# Substitutions in an antibody Fv against YdaS

The target is the DNA-binding transcriptional regulator YdaS (Cro superfamily) from Oxalobacteraceae, possibly one domain of it.

Target sequence: MDLKNYLIATGVKKADFARAINISAALLHQWIEQIRPVAIRHCPAIEKQTGGQVARKDLRPDDWHKIWPELAEGDPGHAGRQPPSPTNILDTIPLHSVVGIDPRGSS

Starting design, numbered sequentially along VH and along VL: VH: EVQLVQSGAEVKKPGESLKISCKGSGYTFTSYPLGWVRQMPGKGLEWMGIINIRTSKIRYSPSFQGQVTISADKSITTAYLQWSSLKASDTAMYYCAREDSIEDYYGLDLWGQGTLVTVSS VL: DIVMTQTPLSSPVTLGQPASISCRSSQSLRQDPDHDALSWLQQRPGQPPRLLIYEASNRFSGVPDRFSGSGAGTDFTLKISRVEAEDVGVYYCMQDHALPDTFGGGTKVEIK

Backbone model:
Amino acid sequence: MDLKNYLIATGVKKADFARAINISAALLHQWIEQIRPVAIRHCPAIEKQTGGQVARKDLRPDDWHKIWPELAEGDPGHAGRQPPSPTNILDTIPLHSVVGIDPRGSS
Amino acid sequence: EVQLVQSGAEVKKPGESLKISCKGSGYTFTSYPLGWVRQMPGKGLEWMGIINIRTSKIRYSPSFQGQVTISADKSITTAYLQWSSLKASDTAMYYCAREDSIEDYYGLDLWGQGTLVTVSS
Amino acid sequence: DIVMTQTPLSSPVTLGQPASISCRSSQSLRQDPDHDALSWLQQRPGQPPRLLIYEASNRFSGVPDRFSGSGAGTDFTLKISRVEAEDVGVYYCMQDHALPDTFGGGTKVEIK
Repeated sequence: MDLKNYLIATGVKKADFARAINISAALLHQWIEQIRPVAIRHCPAIEKQTGGQVARKDLRPDDWHKIWPELAEGDPGHAGRQPPSPTNILDTIPLHSVVGIDPRGSS
Repeated sequence: EVQLVQSGAEVKKPGESLKISCKGSGYTFTSYPLGWVRQMPGKGLEWMGIINIRTSKIRYSPSFQGQVTISADKSITTAYLQWSSLKASDTAMYYCAREDSIEDYYGLDLWGQGTLVTVSS
Repeated sequence: DIVMTQTPLSSPVTLGQPASISCRSSQSLRQDPDHDALSWLQQRPGQPPRLLIYEASNRFSGVPDRFSGSGAGTDFTLKISRVEAEDVGVYYCMQDHALPDTFGGGTKVEIK
């Protein structure tokens, strides 16, 4: 389920969702309106907050298999794909809770 | 090689239409939003708008809403900036730039070489 | 729109000496507890801009370590520890916290 449809279906307000995953409402708005893709570091927190109804695959439909090759183990066409690029040293921080794992690129 | 290559310089008259292009190569074109930036002669940078290539969603700066059209063709990894009727005040350098939001928020990490547009009688 | 104010407008600098550029935003650029949506760009004469610093303090790949960014919230600084001839150009801060993205007015760095 995409994030916009999740919020419509559940009635969860954008401001409450942004607080729950500890990001600015302005950034969340851009993701909901699909102006910018959800950054990799935020995808696990959204998946967790939605109880899996908005999966990491839903947030990154074009490249989830490169980012999380472990999700492709149930999908033989994607097994063994390269993990996300390790060239940015800041991206080596393990994915955890929403807080504290949130590097941000600008547009 | 990862790059954005823009179409060549243009010399136009007021009232003419124009469509300039920005071709991405060496990366997954649909994974990155693409923005357009204007630089008038001797002036600073102005953000014109952004397109999410995958979704075709577009946002314009209020200053450019209704003045230009941003579009893309995924099949040839190319974005476009378009005027239906040029004005002398459209004389500027126009850059395309990729926004990196895949691993981090790097901002505009890849820039085209620019397209000089000259509009004069 | 978020207004980005850069000072100084011009920074003539003796070769090998430090330069410091200030950027102030009209609103907080904080995206989350650890990250601000502030970039620094360099435009050398006759060239397109290039990214120097992202998220206020992180050097982009291939950027020399004489460039450093600092600050948070509304106040940000770009420093060049020892200005070299190749550092001549115009430096811009940019925010992408909220649409529309906006640039500072630019700071010209030149050798005096």

Nothing here is measured: all structures and effects on binding are a model's predictions.

## Trial 1: VH threonine 55 to valine

VH Thr55, in CDR-H2, rests against target Gln34 and hydrogen-bonds to its backbone. With valine, computed binding is about unchanged, and the substitution is not kept. Valine lacks the bonding hydroxyl, but a new hydrogen bond from VH Arg54 to target Gln34 may compensate.

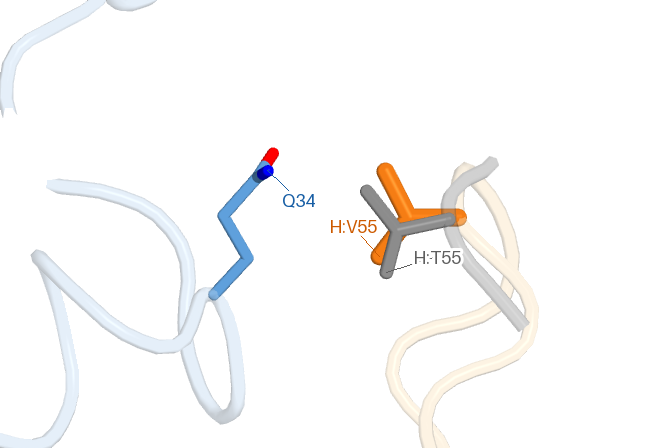
VH threonine 55 (gray) to valine (orange), beside target Gln34 (blue). The close-ups each come from a single predicted structure, whose polar contacts are dashed; the description keeps to bonds found in a majority of the models.

## Trial 2: VH threonine 55 to glutamine

The same threonine gives way to a longer polar side chain. This design ranks lower than the start. Glutamine touches target Gln34 without the backbone bond, but so does valine, so that loss alone does not explain the drop.

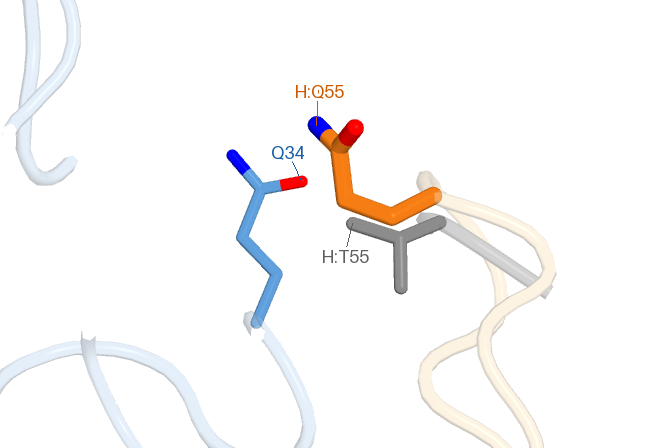
VH threonine 55 to glutamine, beside target Gln34.

## Trial 3: VH threonine 55 to phenylalanine and isoleucine 102 to leucine

VH Thr55 now changes along with VH Ile102, which meets target Ile40 from CDR-H3. The predicted effect is neutral, and neither substitution is kept. Both new residues retain their partners. A salt bridge gained between VH Arg54 and target Asp62 may offset threonine's lost bond, although it also appears in trial 2.

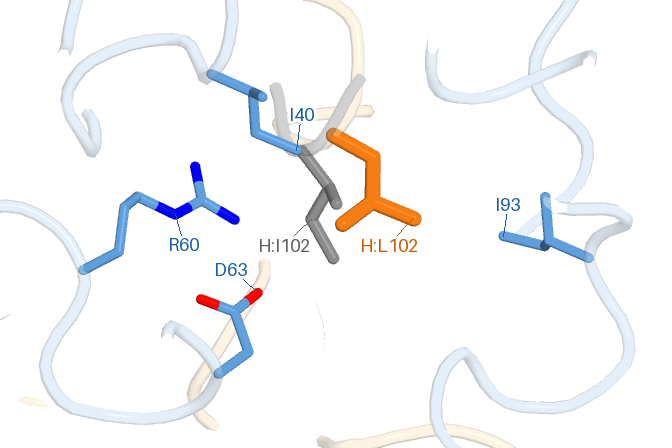
VH isoleucine 102 to leucine, overlaid near target Ile40, Arg60 and Asp63.

## Trial 4: VH glycine 107 to tyrosine

VH Gly107, in CDR-H3, has no stable contact with the target. Tyrosine is predicted to destabilize the complex. It finds no partner either, while the pose shifts and VH Pro33 loses target Arg36, so its bulk may disturb neighboring loops.

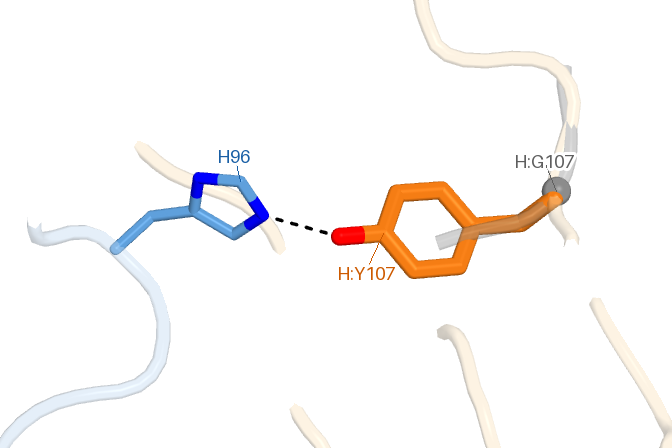
VH glycine 107 to tyrosine, overlaid near target His96.

## Trial 5: VL histidine 35 to glutamate

VL His35, in CDR-L1, lies against target Arg41 and hydrogen-bonds to it. Computed binding goes down with glutamate. Despite its complementary charge, it only grazes that arginine, and VL Glu55 loses its salt bridge there. Histidine may help hold the arginine in position.

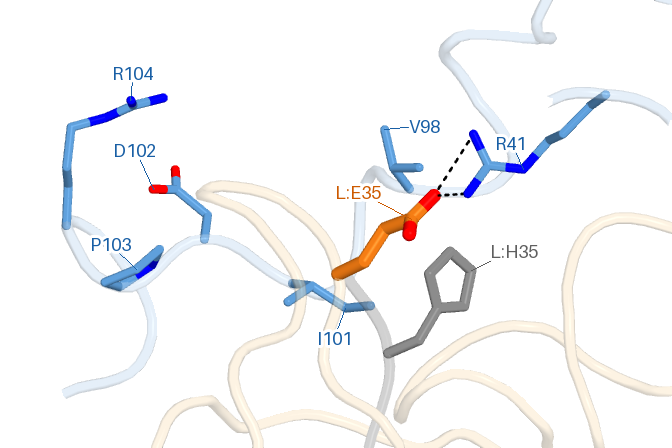
VL histidine 35 to glutamate, near target Arg41 and Arg104.

## Trial 6: VL proline 33 to leucine and aspartate 101 to methionine

VL Pro33 in CDR-L1 touches target Asn22, and VL Asp101 in CDR-L3 forms a salt bridge with target Arg36. The predicted effect of replacing both is negative. Leucine preserves the first contact, but uncharged methionine scarcely reaches the arginine. The lost bridge is a plausible cause, though neither substitution is tested alone.

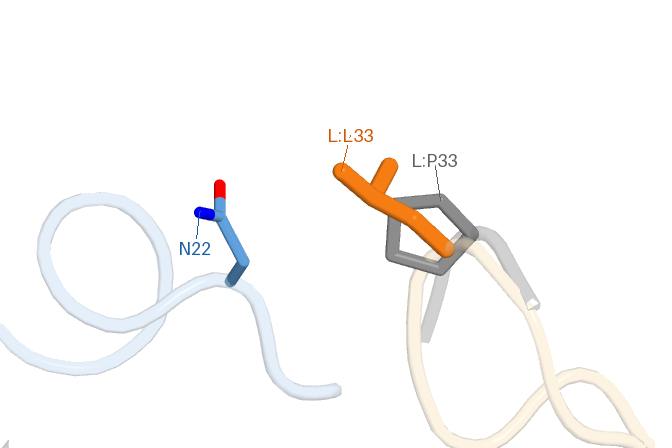
VL proline 33 to leucine, overlaid beside target Asn22.

## Trial 7: VH proline 33 to aspartate and VL tyrosine 54 to leucine

VH Pro33 in CDR-H1 sits against target Arg36 and Pro37, while VL Tyr54 in the framework brushes target Arg104. The variant ranks far lower, leaving the start as the best design so far. The model cannot place it reliably on the target, so contacts cannot show which substitution is responsible.

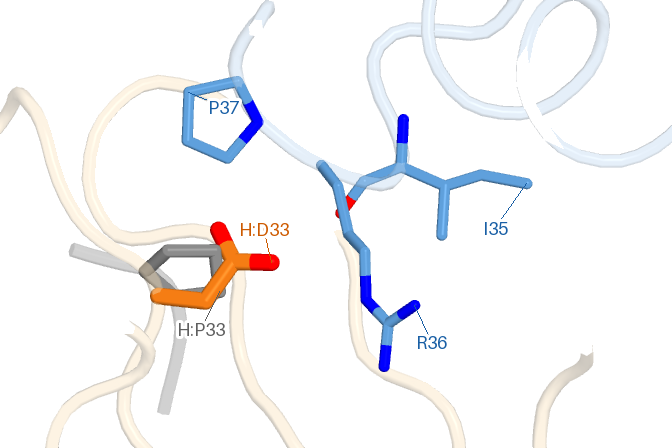
VH proline 33 to aspartate, with target Ile35, Arg36 and Pro37.

## Trial 8: VH serine 101 to arginine

VH Ser101, in CDR-H3, touches target Pro37, and its backbone hydrogen-bonds to target Arg60. Computed binding goes up with arginine, making this the best design so far.

VH Arg101 lies against target Arg36 despite their like charges. Arginines can stack their flat ends, and nearby VH Glu99 and VL Asp101 may temper the repulsion. The shifted pose may also help: VH Asn52 gains a hydrogen bond to the backbone of target Ile35, which VH Lys57 now touches.

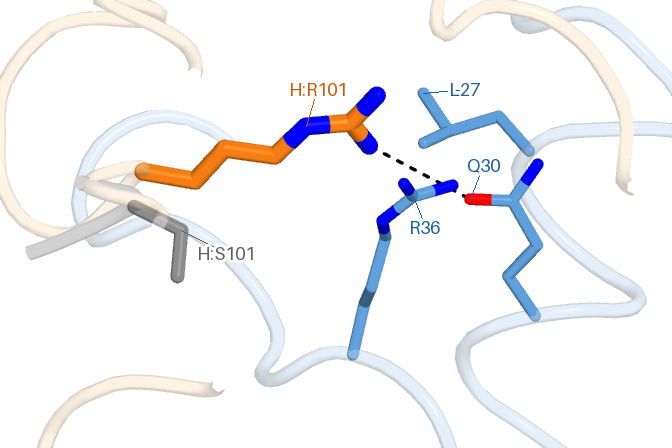
VH serine 101 to arginine, overlaid near target Leu27, Gln30 and Arg36.

## Trial 9: VL histidine 97 to asparagine

VL His97, in CDR-L3, contacts target Ala26 and bonds through its backbone to target Gln30. Asparagine ranks about level with the best design so far and is not adopted. It keeps the backbone bond and exchanges the packing for a hydrogen bond to target Ser24, apparently an even trade.

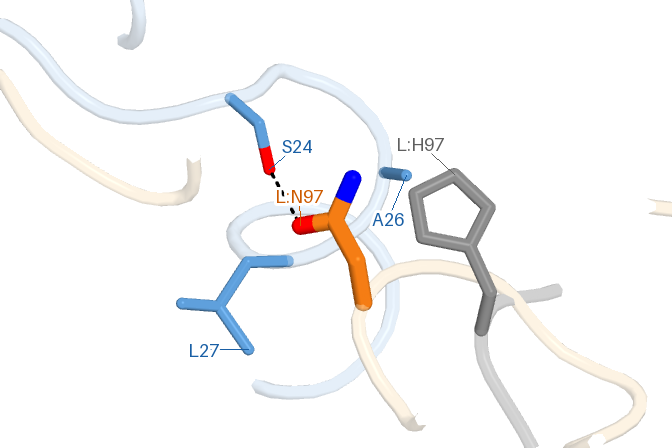
VL histidine 97 to asparagine, near target Ser24, Ala26 and Leu27.

## Trial 10: VH arginine 101 to threonine

VH Arg101, lying against target Arg36, becomes a small hydroxyl-bearing residue again. The predicted effect is negative. Threonine recovers serine's contacts, but VH Ile102 loses a backbone bond with target Ile40, and packing at target Ile35 and His42 thins. Arginine seems to support contacts beyond its own.

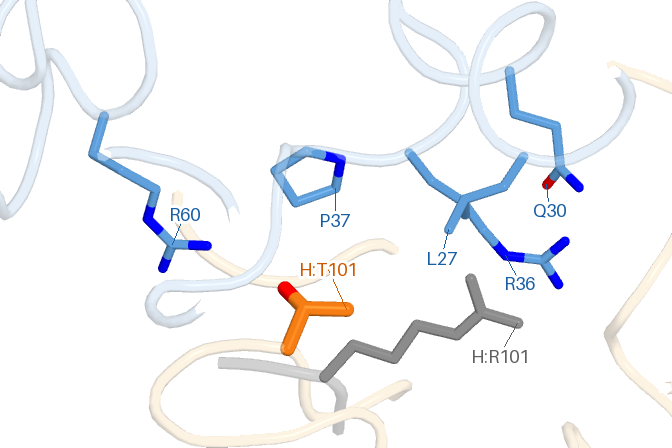
VH arginine 101 to threonine, near target Arg36, Pro37 and Arg60.

## Trial 11: VH isoleucine 102 to valine and VL histidine 97 to asparagine

VH Ile102 meets target Ile40 through both packing and a backbone bond, and VL His97 contacts target Ala26 and Gln30. Computed binding holds about steady, and the pair is set aside. Asparagine behaves as in trial 9. The shorter valine keeps only the backbone bond, suggesting that this packing is dispensable.

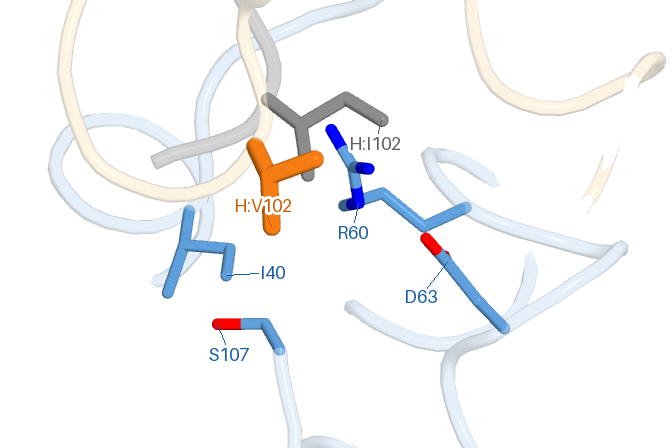
VH isoleucine 102 to valine, near target Ile40, Arg60 and Asp63.

## Trial 12: VH asparagine 52 to aspartate and tyrosine 106 to arginine

VH Asn52 in CDR-H2 hydrogen-bonds to the backbone of target Gln34 and Ile35, while VH Tyr106 in CDR-H3 leans on target Arg104. Together the substitutions are predicted to destabilize the complex. Aspartate loses both bonds, probably because its side chain lacks a donor, and arginine only skims target Asp102. Either change could contribute.

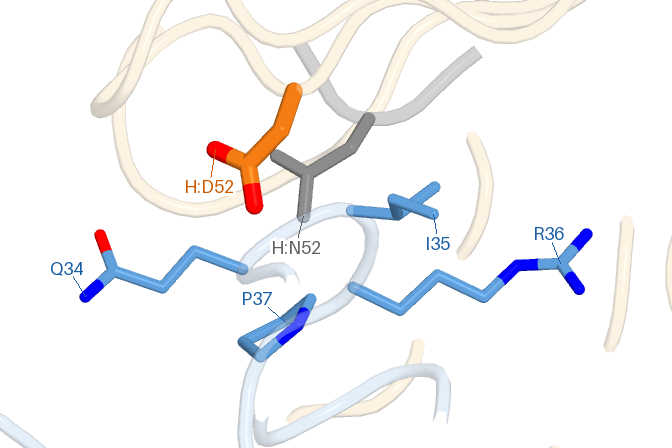
VH asparagine 52 to aspartate, near target Gln34, Ile35 and Arg36.

## Trial 13: VH threonine 55 to glutamine and aspartate 104 to tyrosine

VH Thr55 bonds to target Gln34, whereas VH Asp104 in CDR-H3, originally paired with target Arg41, now has no consistent partner. The predicted effect is neutral, so neither substitution carries forward. Glutamine again loses the bond, and tyrosine just brushes target Arg41. The contacts do not explain the difference from trial 2.

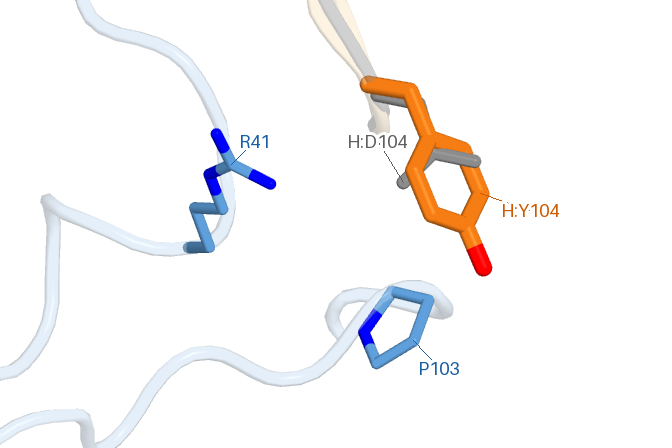
VH aspartate 104 to tyrosine, overlaid near target Arg41 and Pro103.

## Trial 14: VH glutamate 99 to glutamine and VL aspartate 34 to tyrosine

VH Glu99 in CDR-H3 forms a salt bridge with target Arg36, while VL Asp34 in CDR-L1 makes no lasting contact. The variant ranks about the same and is not kept. Tyrosine stays unengaged, and glutamine still lies against the arginine, with a hydrogen bond that may stand in for the bridge.

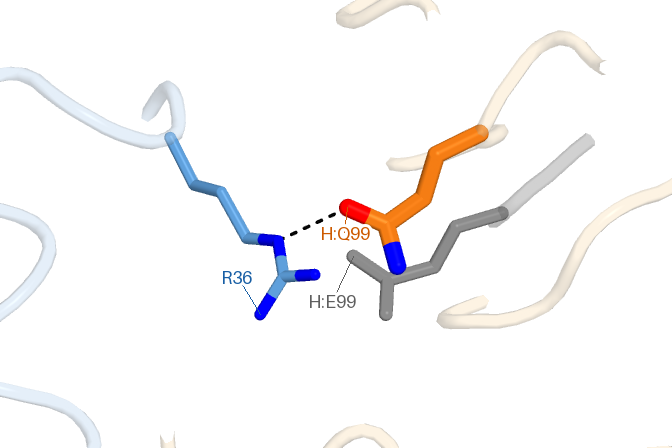
VH glutamate 99 to glutamine, beside target Arg36.

## Trial 15: VH aspartate 104 to asparagine and VL alanine 98 to aspartate

VH Asp104 lacks a firm partner, and VL Ala98 in CDR-L3 lightly touches target Ala26 and Gln30. The pair is predicted to stabilize the complex and joins the best design so far. In a shifted pose, VH Asn104 grazes target Arg41 and VL Asp98 settles against target Ala26. Closer packing or the relocated charge may help, but neither substitution can take the credit alone.

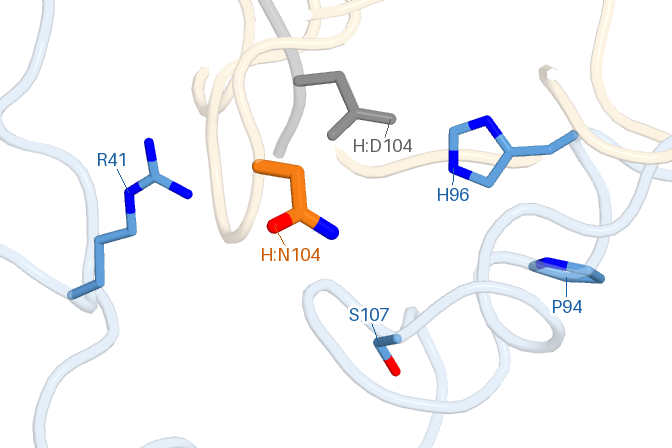
VH aspartate 104 to asparagine, near target Arg41, Pro94 and His96.

## Trial 16: VH arginine 101 to threonine in the updated design

VH Arg101 still rests on target Arg36 when threonine is retried. Computed binding goes down again. Threonine bonds to target Arg60 through both backbone and side chain, but hydrogen bonds to the backbone of target Ile35 and Ile40 disappear, as does a salt bridge from VL Asp32 to target Arg41. These losses likely outweigh the local gain.

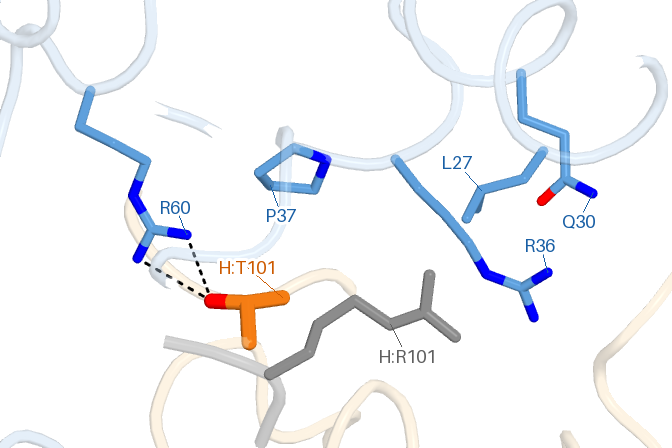
VH arginine 101 to threonine, with target Arg36, Pro37 and Arg60.

## The final design

The overall best, from trial 15, ranks far higher than the start. It carries VH serine 101 to arginine, VH aspartate 104 to asparagine and VL alanine 98 to aspartate.

Final sequence: VH: EVQLVQSGAEVKKPGESLKISCKGSGYTFTSYPLGWVRQMPGKGLEWMGIINIRTSKIRYSPSFQGQVTISADKSITTAYLQWSSLKASDTAMYYCAREDRIENYYGLDLWGQGTLVTVSS VL: DIVMTQTPLSSPVTLGQPASISCRSSQSLRQDPDHDALSWLQQRPGQPPRLLIYEASNRFSGVPDRFSGSGAGTDFTLKISRVEAEDVGVYYCMQDHDLPDTFGGGTKVEIK

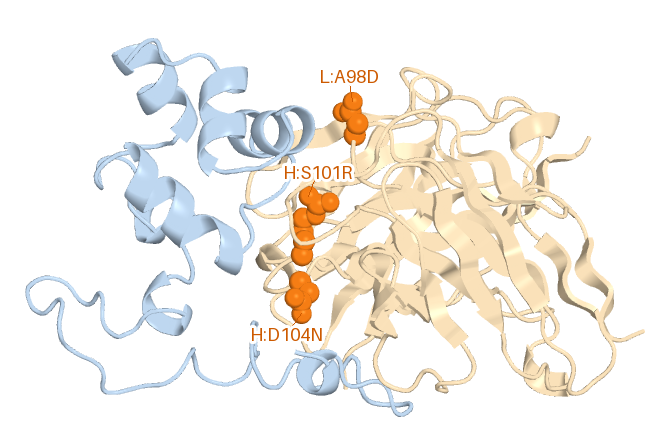
The final complex, with the target pale blue, the binder pale orange and substituted side chains as orange spheres.

## What this target wants from a binder

The predictions favor an interface built around two target arginines. At target Arg36, they prefer arginine to serine or threonine at VH 101, alongside aspartate at VL 101 and glutamate or glutamine at VH 99. Target Arg41 is held by VL His35, the acidic VL Asp32 and Glu55, and the aromatic VH Tyr105.

They also favor hydrogen bonds to the target's backbone, from the VH Asn52 amide to target Gln34 and Ile35, and from the VH 102 backbone to target Ile40. VH Asn104 and VL Asp98 are favored as a pair. VH 102 appears to accept other aliphatic residues, and VL 97 accepts asparagine.

The predictions argue against tyrosine at VH 107, glutamate at VL 35 and glutamine alone at VH 55. Paired trials suggest caution in replacing VH Pro33, VH Asn52 or VL Asp101. Charge matching alone is a poor guide here, so judge each substitution by what happens across the whole modelled interface.